# An antibody Fv against a Clostridiales heavy metal transporter

The surface this antibody covers spans both helices and strands of a heavy metal transporter from a Clostridiales bacterium, shown here as what may be a single domain. Every structure and binding effect below, however plausible, is computed rather than measured.

Target sequence: MKKKFILEGLGCANCASKMEKAISKLPGVNEASINFMFKKLVIDADDDKMPSVIEEAEKIVRRIEPDTRMVPAI

Starting Fv: VH: EVQLVESGGGLVQPGGSLRLSCAASGFKEPFGDMHWVRQAPGKGLEWVGAISDDGDIKNYADSVKGRFTISADTSKNTAYLQMNSLRAEDTAVYYCARANRKDNGGFLDYWGQGTLVTVSS VL: DIQMTQSPSSLSASVGDRVTITCRASQVNFYSFAWYQQKPGKAPKLLIYAVDQLESGVPSRFSGSGSGTDFTLTISSLQPEDFATYYCQQMFSRQATFGQGTKVEIK

HC and LC mark the binder's heavy and light chains, each numbered sequentially. The starting design, which has no reliable pose on the target, begins as the running best.

## HC S52L

Q: Is the interaction with the target likely to be reinforced by HC S52L?

A: No, it is likely undermined. Neither serine nor the larger, hydrophobic leucine at this CDR-H2 position gives a reliable pose, so contacts cannot explain the decline.

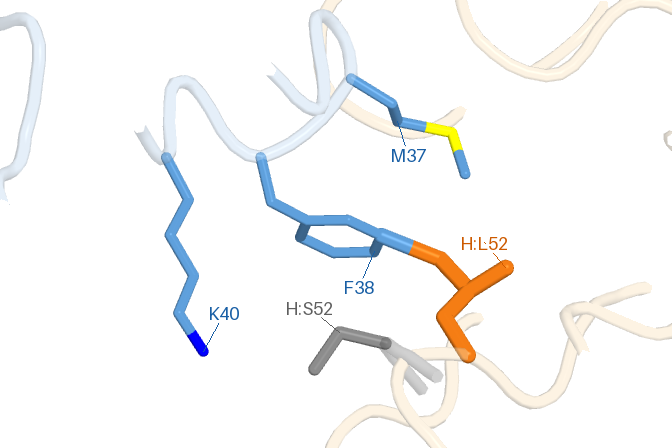
HC S52L near target Met37, Phe38 and Lys40, with the old side chain gray, the new one orange and target residues blue. Dashes in these pictures mark polar contacts in a single prediction; the text follows the consensus of the predictions, so the two can differ.

## HC S52D

Q: Suppose we keep only variants with better predicted binding. Does HC S52D qualify?

A: It qualifies; predicted binding goes up. A defined pose emerges, with HC Asp52 resting against target Phe38 and forming a salt bridge with target Lys40. Pairing opposite charges probably provides an anchor that serine and leucine cannot. This becomes the running best.

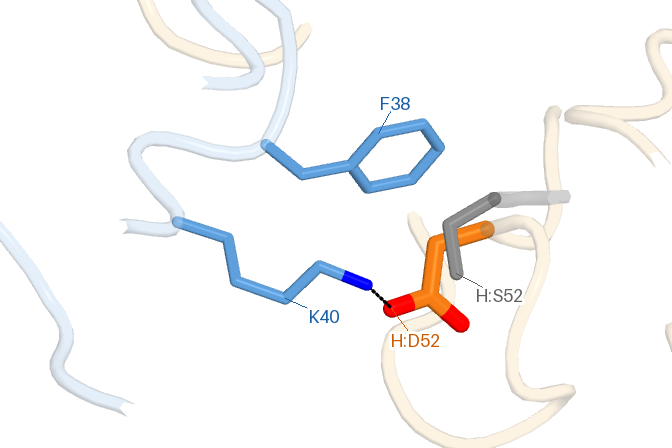
HC S52D with target Phe38 and Lys40.

## HC D52I

Q: With HC D52I, would the binder be expected to hold the target more firmly?

A: No, far less firmly. The pose becomes uncertain again. Isoleucine might suit target Phe38, but it cannot replace the salt bridge to target Lys40.

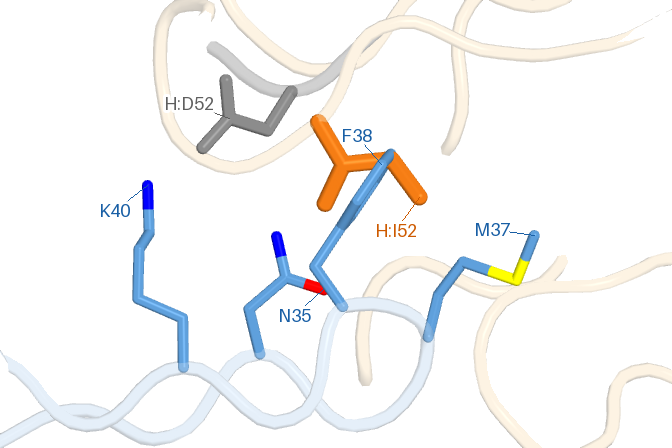
HC D52I laid onto the earlier pose, with target Phe38 and Lys40.

## HC D103Y and LC Y31D

Q: Is HC D103Y with LC Y31D likely to strengthen the interaction?

A: No, it is likely left as is. In CDR-H3, tyrosine removes a negative charge close to target Glu20 but finds no lasting contact. In CDR-L1, aspartate only grazes target Ala13 and Asn14, whereas tyrosine packed against Asn14. LC Arg94 also loses its salt bridge to target Glu8. Relief and loss may cancel, and neither mutation is kept.

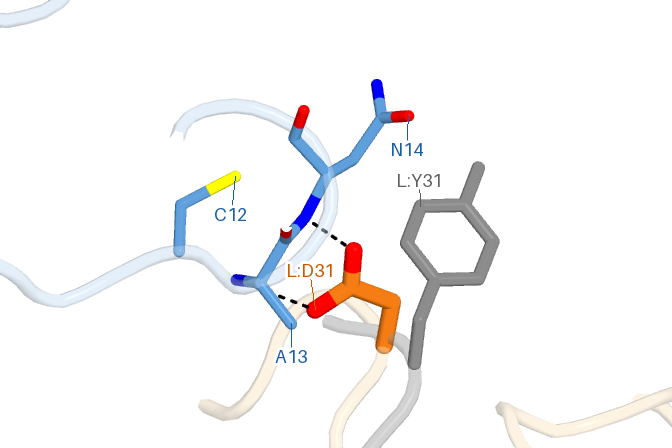
LC Y31D with target Cys12, Ala13 and Asn14.

## HC I51V/G106W

Q: If only predicted gains count, does HC I51V/G106W make the cut?

A: It does; predicted binding rises. Valine in CDR-H2 brushes target Phe38, as isoleucine did. In CDR-H3, tryptophan lays its broad ring against target Asn35, where glycine had no stable contact.

The pose shifts too. HC Ile57 meets target Ile6, LC Asn29 meets target Ala13, and LC Tyr31 leaves target Asn14 to hydrogen-bond with Ser17, while HC Asp54 loses its bridge to target Lys40. Tryptophan is a plausible contributor, but neither mutation is tested alone. Both carry forward.

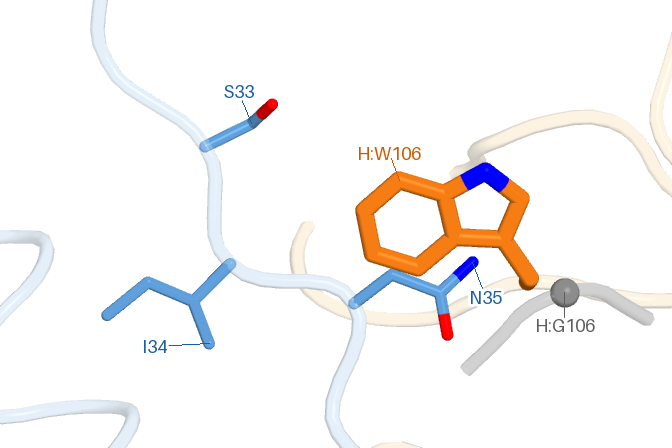
HC G106W with target Ser33, Ile34 and Asn35, the old binder laid onto the new pose.

## HC D53T

Q: Would HC D53T give a firmer predicted hold?

A: No, a much weaker one. HC Asp53 in CDR-H2 also forms a salt bridge with target Lys40, and with neutral threonine there is no dependable pose. One acid beside this lysine apparently is not enough.

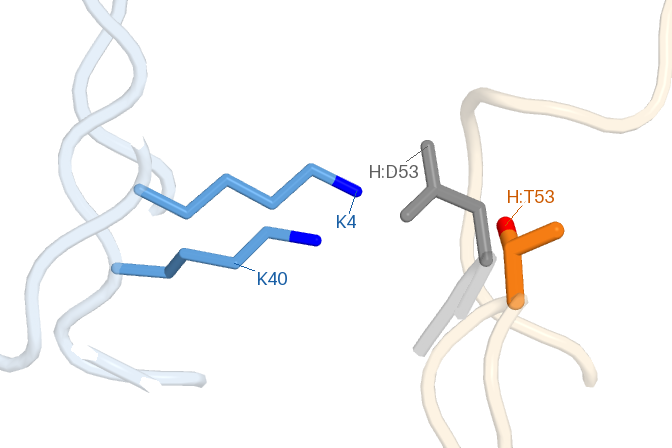
HC D53T laid onto the earlier pose, with target Lys4 and Lys40.

## HC D52Y and LC Y31F

Q: Is the interaction likely to be reinforced by HC D52Y with LC Y31F?

A: No, it is likely badly undermined. The model no longer places the binder reliably. HC Tyr52 lacks the charge that paired with target Lys40, and LC Phe31 lacks the hydroxyl that could bond to target Ser17. Either may matter, though the earlier isoleucine result casts suspicion on HC position 52.

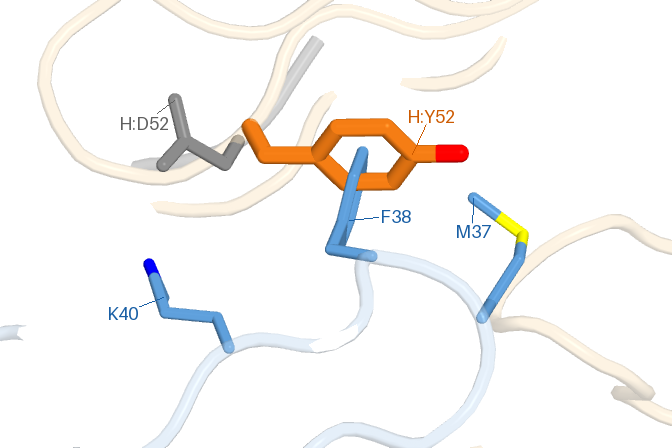
HC D52Y laid onto the earlier pose, with target Met37, Phe38 and Lys40.

## HC D52I and LC F92Y

Q: Does HC D52I with LC F92Y qualify as a predicted improvement?

A: It doesn't; predicted binding falls sharply. No convincing pose remains. LC Phe92 in CDR-L3 only skimmed target Phe36 and Met37, while HC Asp52 held target Lys40. Losing that acid was already damaging alone, so we learn little about the added tyrosine hydroxyl.

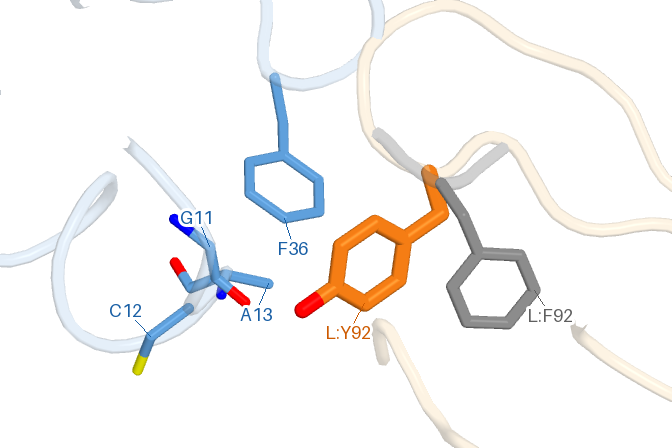
LC F92Y laid onto the earlier pose, with target Ala13 and Phe36.

## LC R94D

Q: With LC R94D, would the modelled binder hold on more firmly?

A: Yes, more firmly. LC Arg94 in CDR-L3 made a backbone hydrogen bond with target Met37, but pressed its positive charge against target Lys39. Aspartate only grazes Met37 and forms no salt bridge, so the gain probably reflects removing repulsion. HC Asp54 regains target Lys40, LC Tyr31 moves from target Ser17 to Ala13 and Phe36, and LC Asn29 leaves target Ala13. The mutation joins the running best.

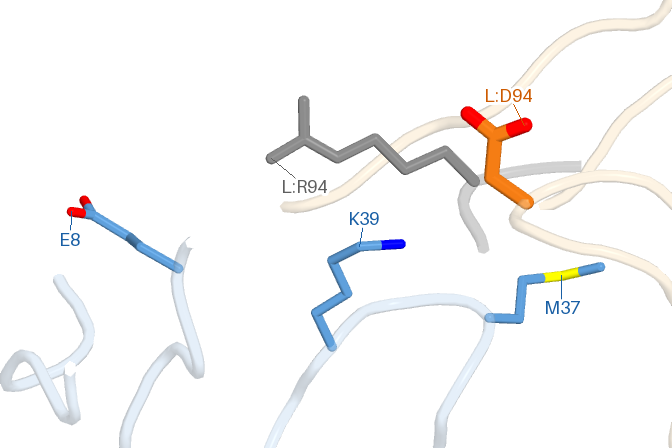
LC R94D with target Glu8, Met37 and Lys39.

## HC D33E/G55I

Q: Is HC D33E/G55I likely to reinforce the interaction?

A: No, it likely weakens it greatly. In CDR-H1, glutamate keeps aspartate's hydrogen bond to target Asn35 and its packing against Phe38. In CDR-H2, isoleucine reaches target Lys4 and Lys40, where glycine had no regular partner, but HC Asp53 loses its bridge to Lys40. The branched side chain may disturb the acidic loop, though this pair alone cannot establish that.

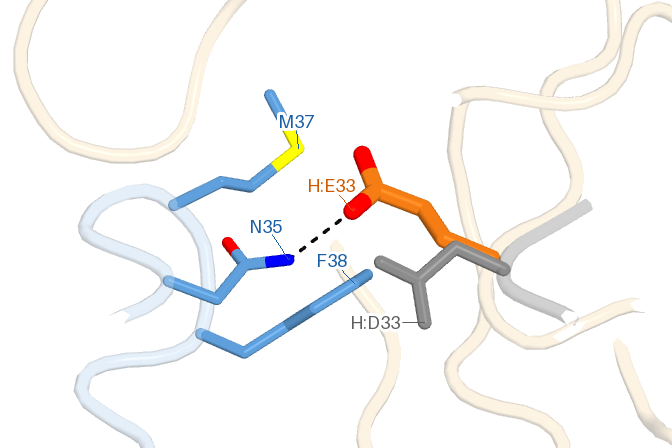
HC D33E with target Asn35, Met37 and Phe38.

## HC D33E

Q: Does HC D33E alone earn a place on predicted binding?

A: It doesn't; predicted binding is flat. The longer acid makes the same contacts with target Asn35 and Phe38, while HC Ala50 slips off Phe38. Either acid seems acceptable, which points to HC G55I in the previous decline. The running best stands.

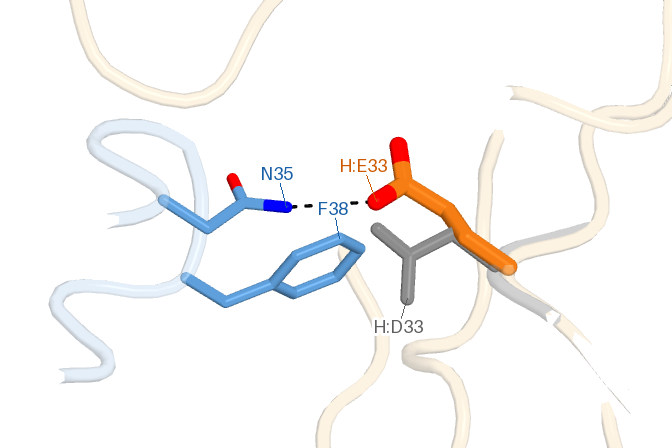
HC D33E with target Asn35 and Phe38.

## HC D33E and LC Y31S

Q: Would HC D33E with LC Y31S be expected to tighten the grip?

A: Yes, the predicted grip is tighter. HC Glu33 behaves as before, again at the cost of HC Ala50's contact. LC Tyr31 packed against target Ala13 and Phe36 and hydrogen-bonded to the Met37 backbone; serine only brushes the first two. However, LC Ser93 gains a backbone-to-backbone hydrogen bond with target Met37. Since HC D33E alone is neutral, serine probably makes the difference, perhaps by leaving room for CDR-L3 to settle. Both mutations are kept.

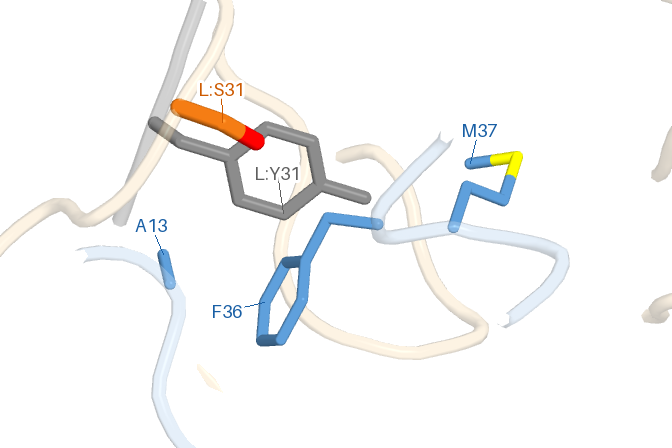
LC Y31S with target Ala13, Phe36 and Met37.

## LC A96W

Q: Is the interaction likely to be strengthened by LC A96W?

A: No, it is likely much weakened. Tryptophan in CDR-L3 packs against target Met37, which alanine hardly reached, and LC Met91 gains target Phe36. But LC Ser93 loses its backbone bond, and HC Arg101 its salt bridge to target Glu31. The bulky ring may push the partners out of register.

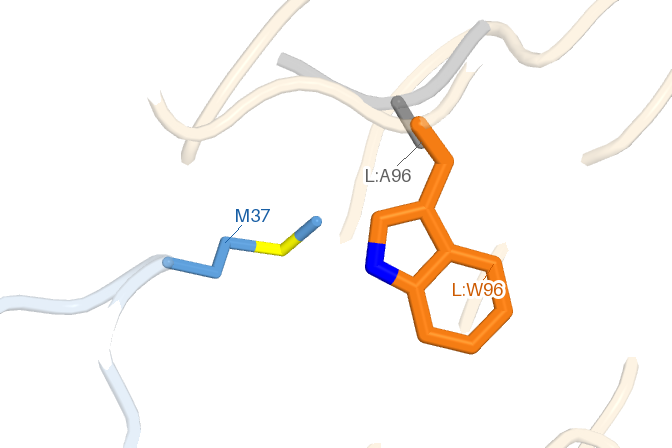
LC A96W with target Met37.

## HC G55I and LC Q95P

Q: Does HC G55I with LC Q95P qualify on predicted binding?

A: It doesn't; predicted binding drops steeply. Isoleucine adds contacts that glycine lacked, with target Lys4, Lys40 and Ala73, while proline in CDR-L3 loses glutamine's light touch on target Met37. HC Ala50 and Ile57 gain packing, but HC Asp52 leaves target Phe38, HC Asp54 stops packing against target Lys4, and HC Asp53 again loses target Lys40. That repeated loss implicates isoleucine, although proline may contribute.

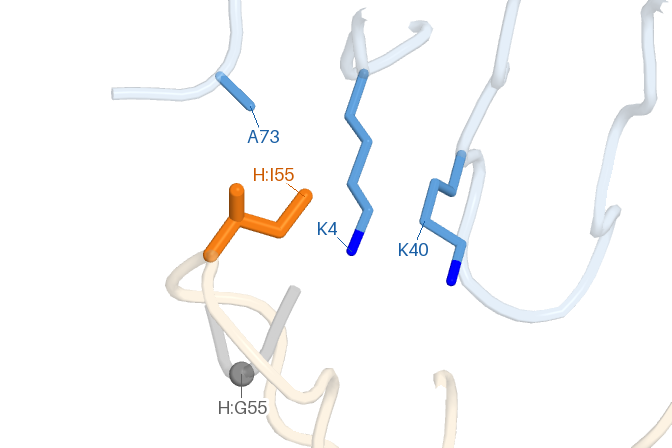
HC G55I with target Lys4, Lys40 and Ala73, the old binder laid onto the new pose.

## HC I57K and LC F30R

Q: With HC I57K and LC F30R, would the predicted hold be firmer?

A: No, about as firm as before. Lysine in CDR-H2 keeps isoleucine's contact with target Phe38 and adds Ile6, presumably through its long carbon chain. Arginine in CDR-L1 loses phenylalanine's faint contact with target Ala13, which LC Asn29 picks up. LC Met91 leaves target Met37, whose backbone bond passes from LC Ser93 to LC Asp94. These exchanges seem to balance, and neither mutation is kept.

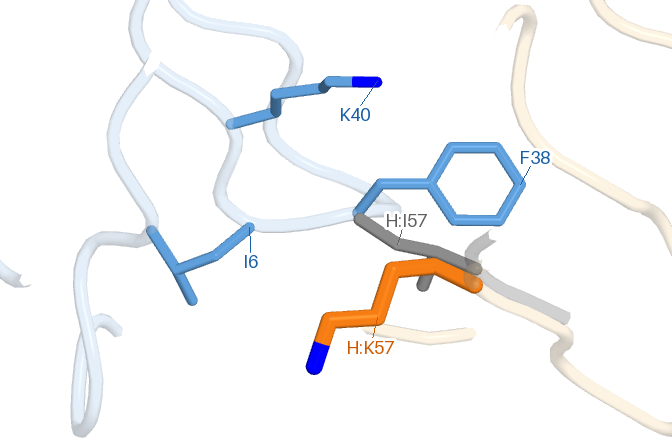
HC I57K with target Ile6, Phe38 and Lys40.

## LC F30T/S93Y

Q: Is LC F30T/S93Y likely to reinforce the interaction?

A: No, it likely undermines it severely. Threonine gives up a slight contact with target Ala13, which again passes to LC Asn29. Tyrosine in CDR-L3 packs against target Gly11 and Phe36 and bonds to the Gly11 backbone, but forfeits serine's hydrogen bonds to target Met37 and Lys39. HC Arg101 also loses target Glu31. The larger ring is the likelier cause, though it is not tested alone.

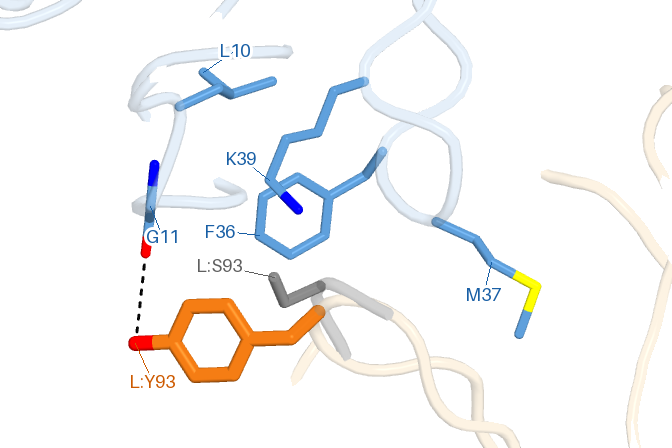
LC S93Y with target Gly11, Phe36, Met37 and Lys39.

## What this target wants

The overall best carries HC D33E/I51V/S52D/G106W and LC Y31S/R94D. Its predicted binding is far better than the start's, with moderate confidence in the interface.

Final Fv: VH: EVQLVESGGGLVQPGGSLRLSCAASGFKEPFGEMHWVRQAPGKGLEWVGAVDDDGDIKNYADSVKGRFTISADTSKNTAYLQMNSLRAEDTAVYYCARANRKDNGWFLDYWGQGTLVTVSS VL: DIQMTQSPSSLSASVGDRVTITCRASQVNFSSFAWYQQKPGKAPKLLIYAVDQLESGVPSRFSGSGSGTDFTLTISSLQPEDFATYYCQQMFSDQATFGQGTKVEIK

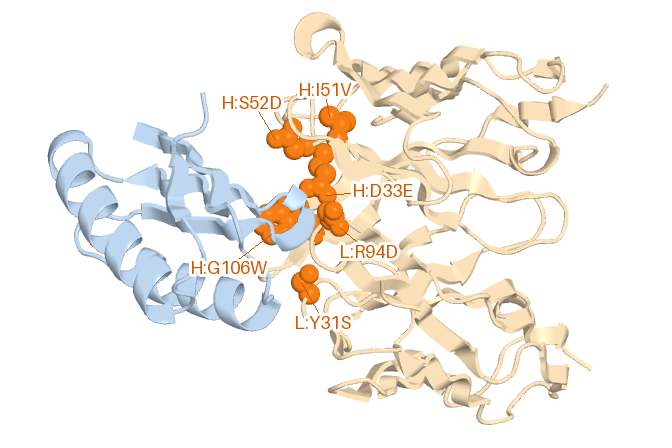
The final complex, with the target pale blue, the binder pale orange and the mutated side chains as orange spheres.

Above all, the predictions favor an acidic CDR-H2. HC Asp52, Asp53 and Asp54 converge on target Lys40, and HC Asp54 also pairs with target Lys4. On the target's acidic side, HC Arg101 bridges Glu20 and Glu31.

Between these charges, target Met37 lies against HC His35, HC Trp47 and LC Met91, and target Phe38 against HC Glu33, Asp52, Ile57 and Asn59. Either acid at HC 33 can hydrogen-bond to target Asn35, while the large ring of HC Trp106 covers target Ile34 and Asn35.

In the light chain, the predictions favor small side chains at 31, 93 and 96, with LC Ser93 bonding to target Met37 and Lys39. They disfavor a positive charge at LC 94, neutral replacements at HC 52 or 53, and probably bulk at HC 55. Added packing tends to fare poorly here when it costs the salt bridges and backbone bond already in place.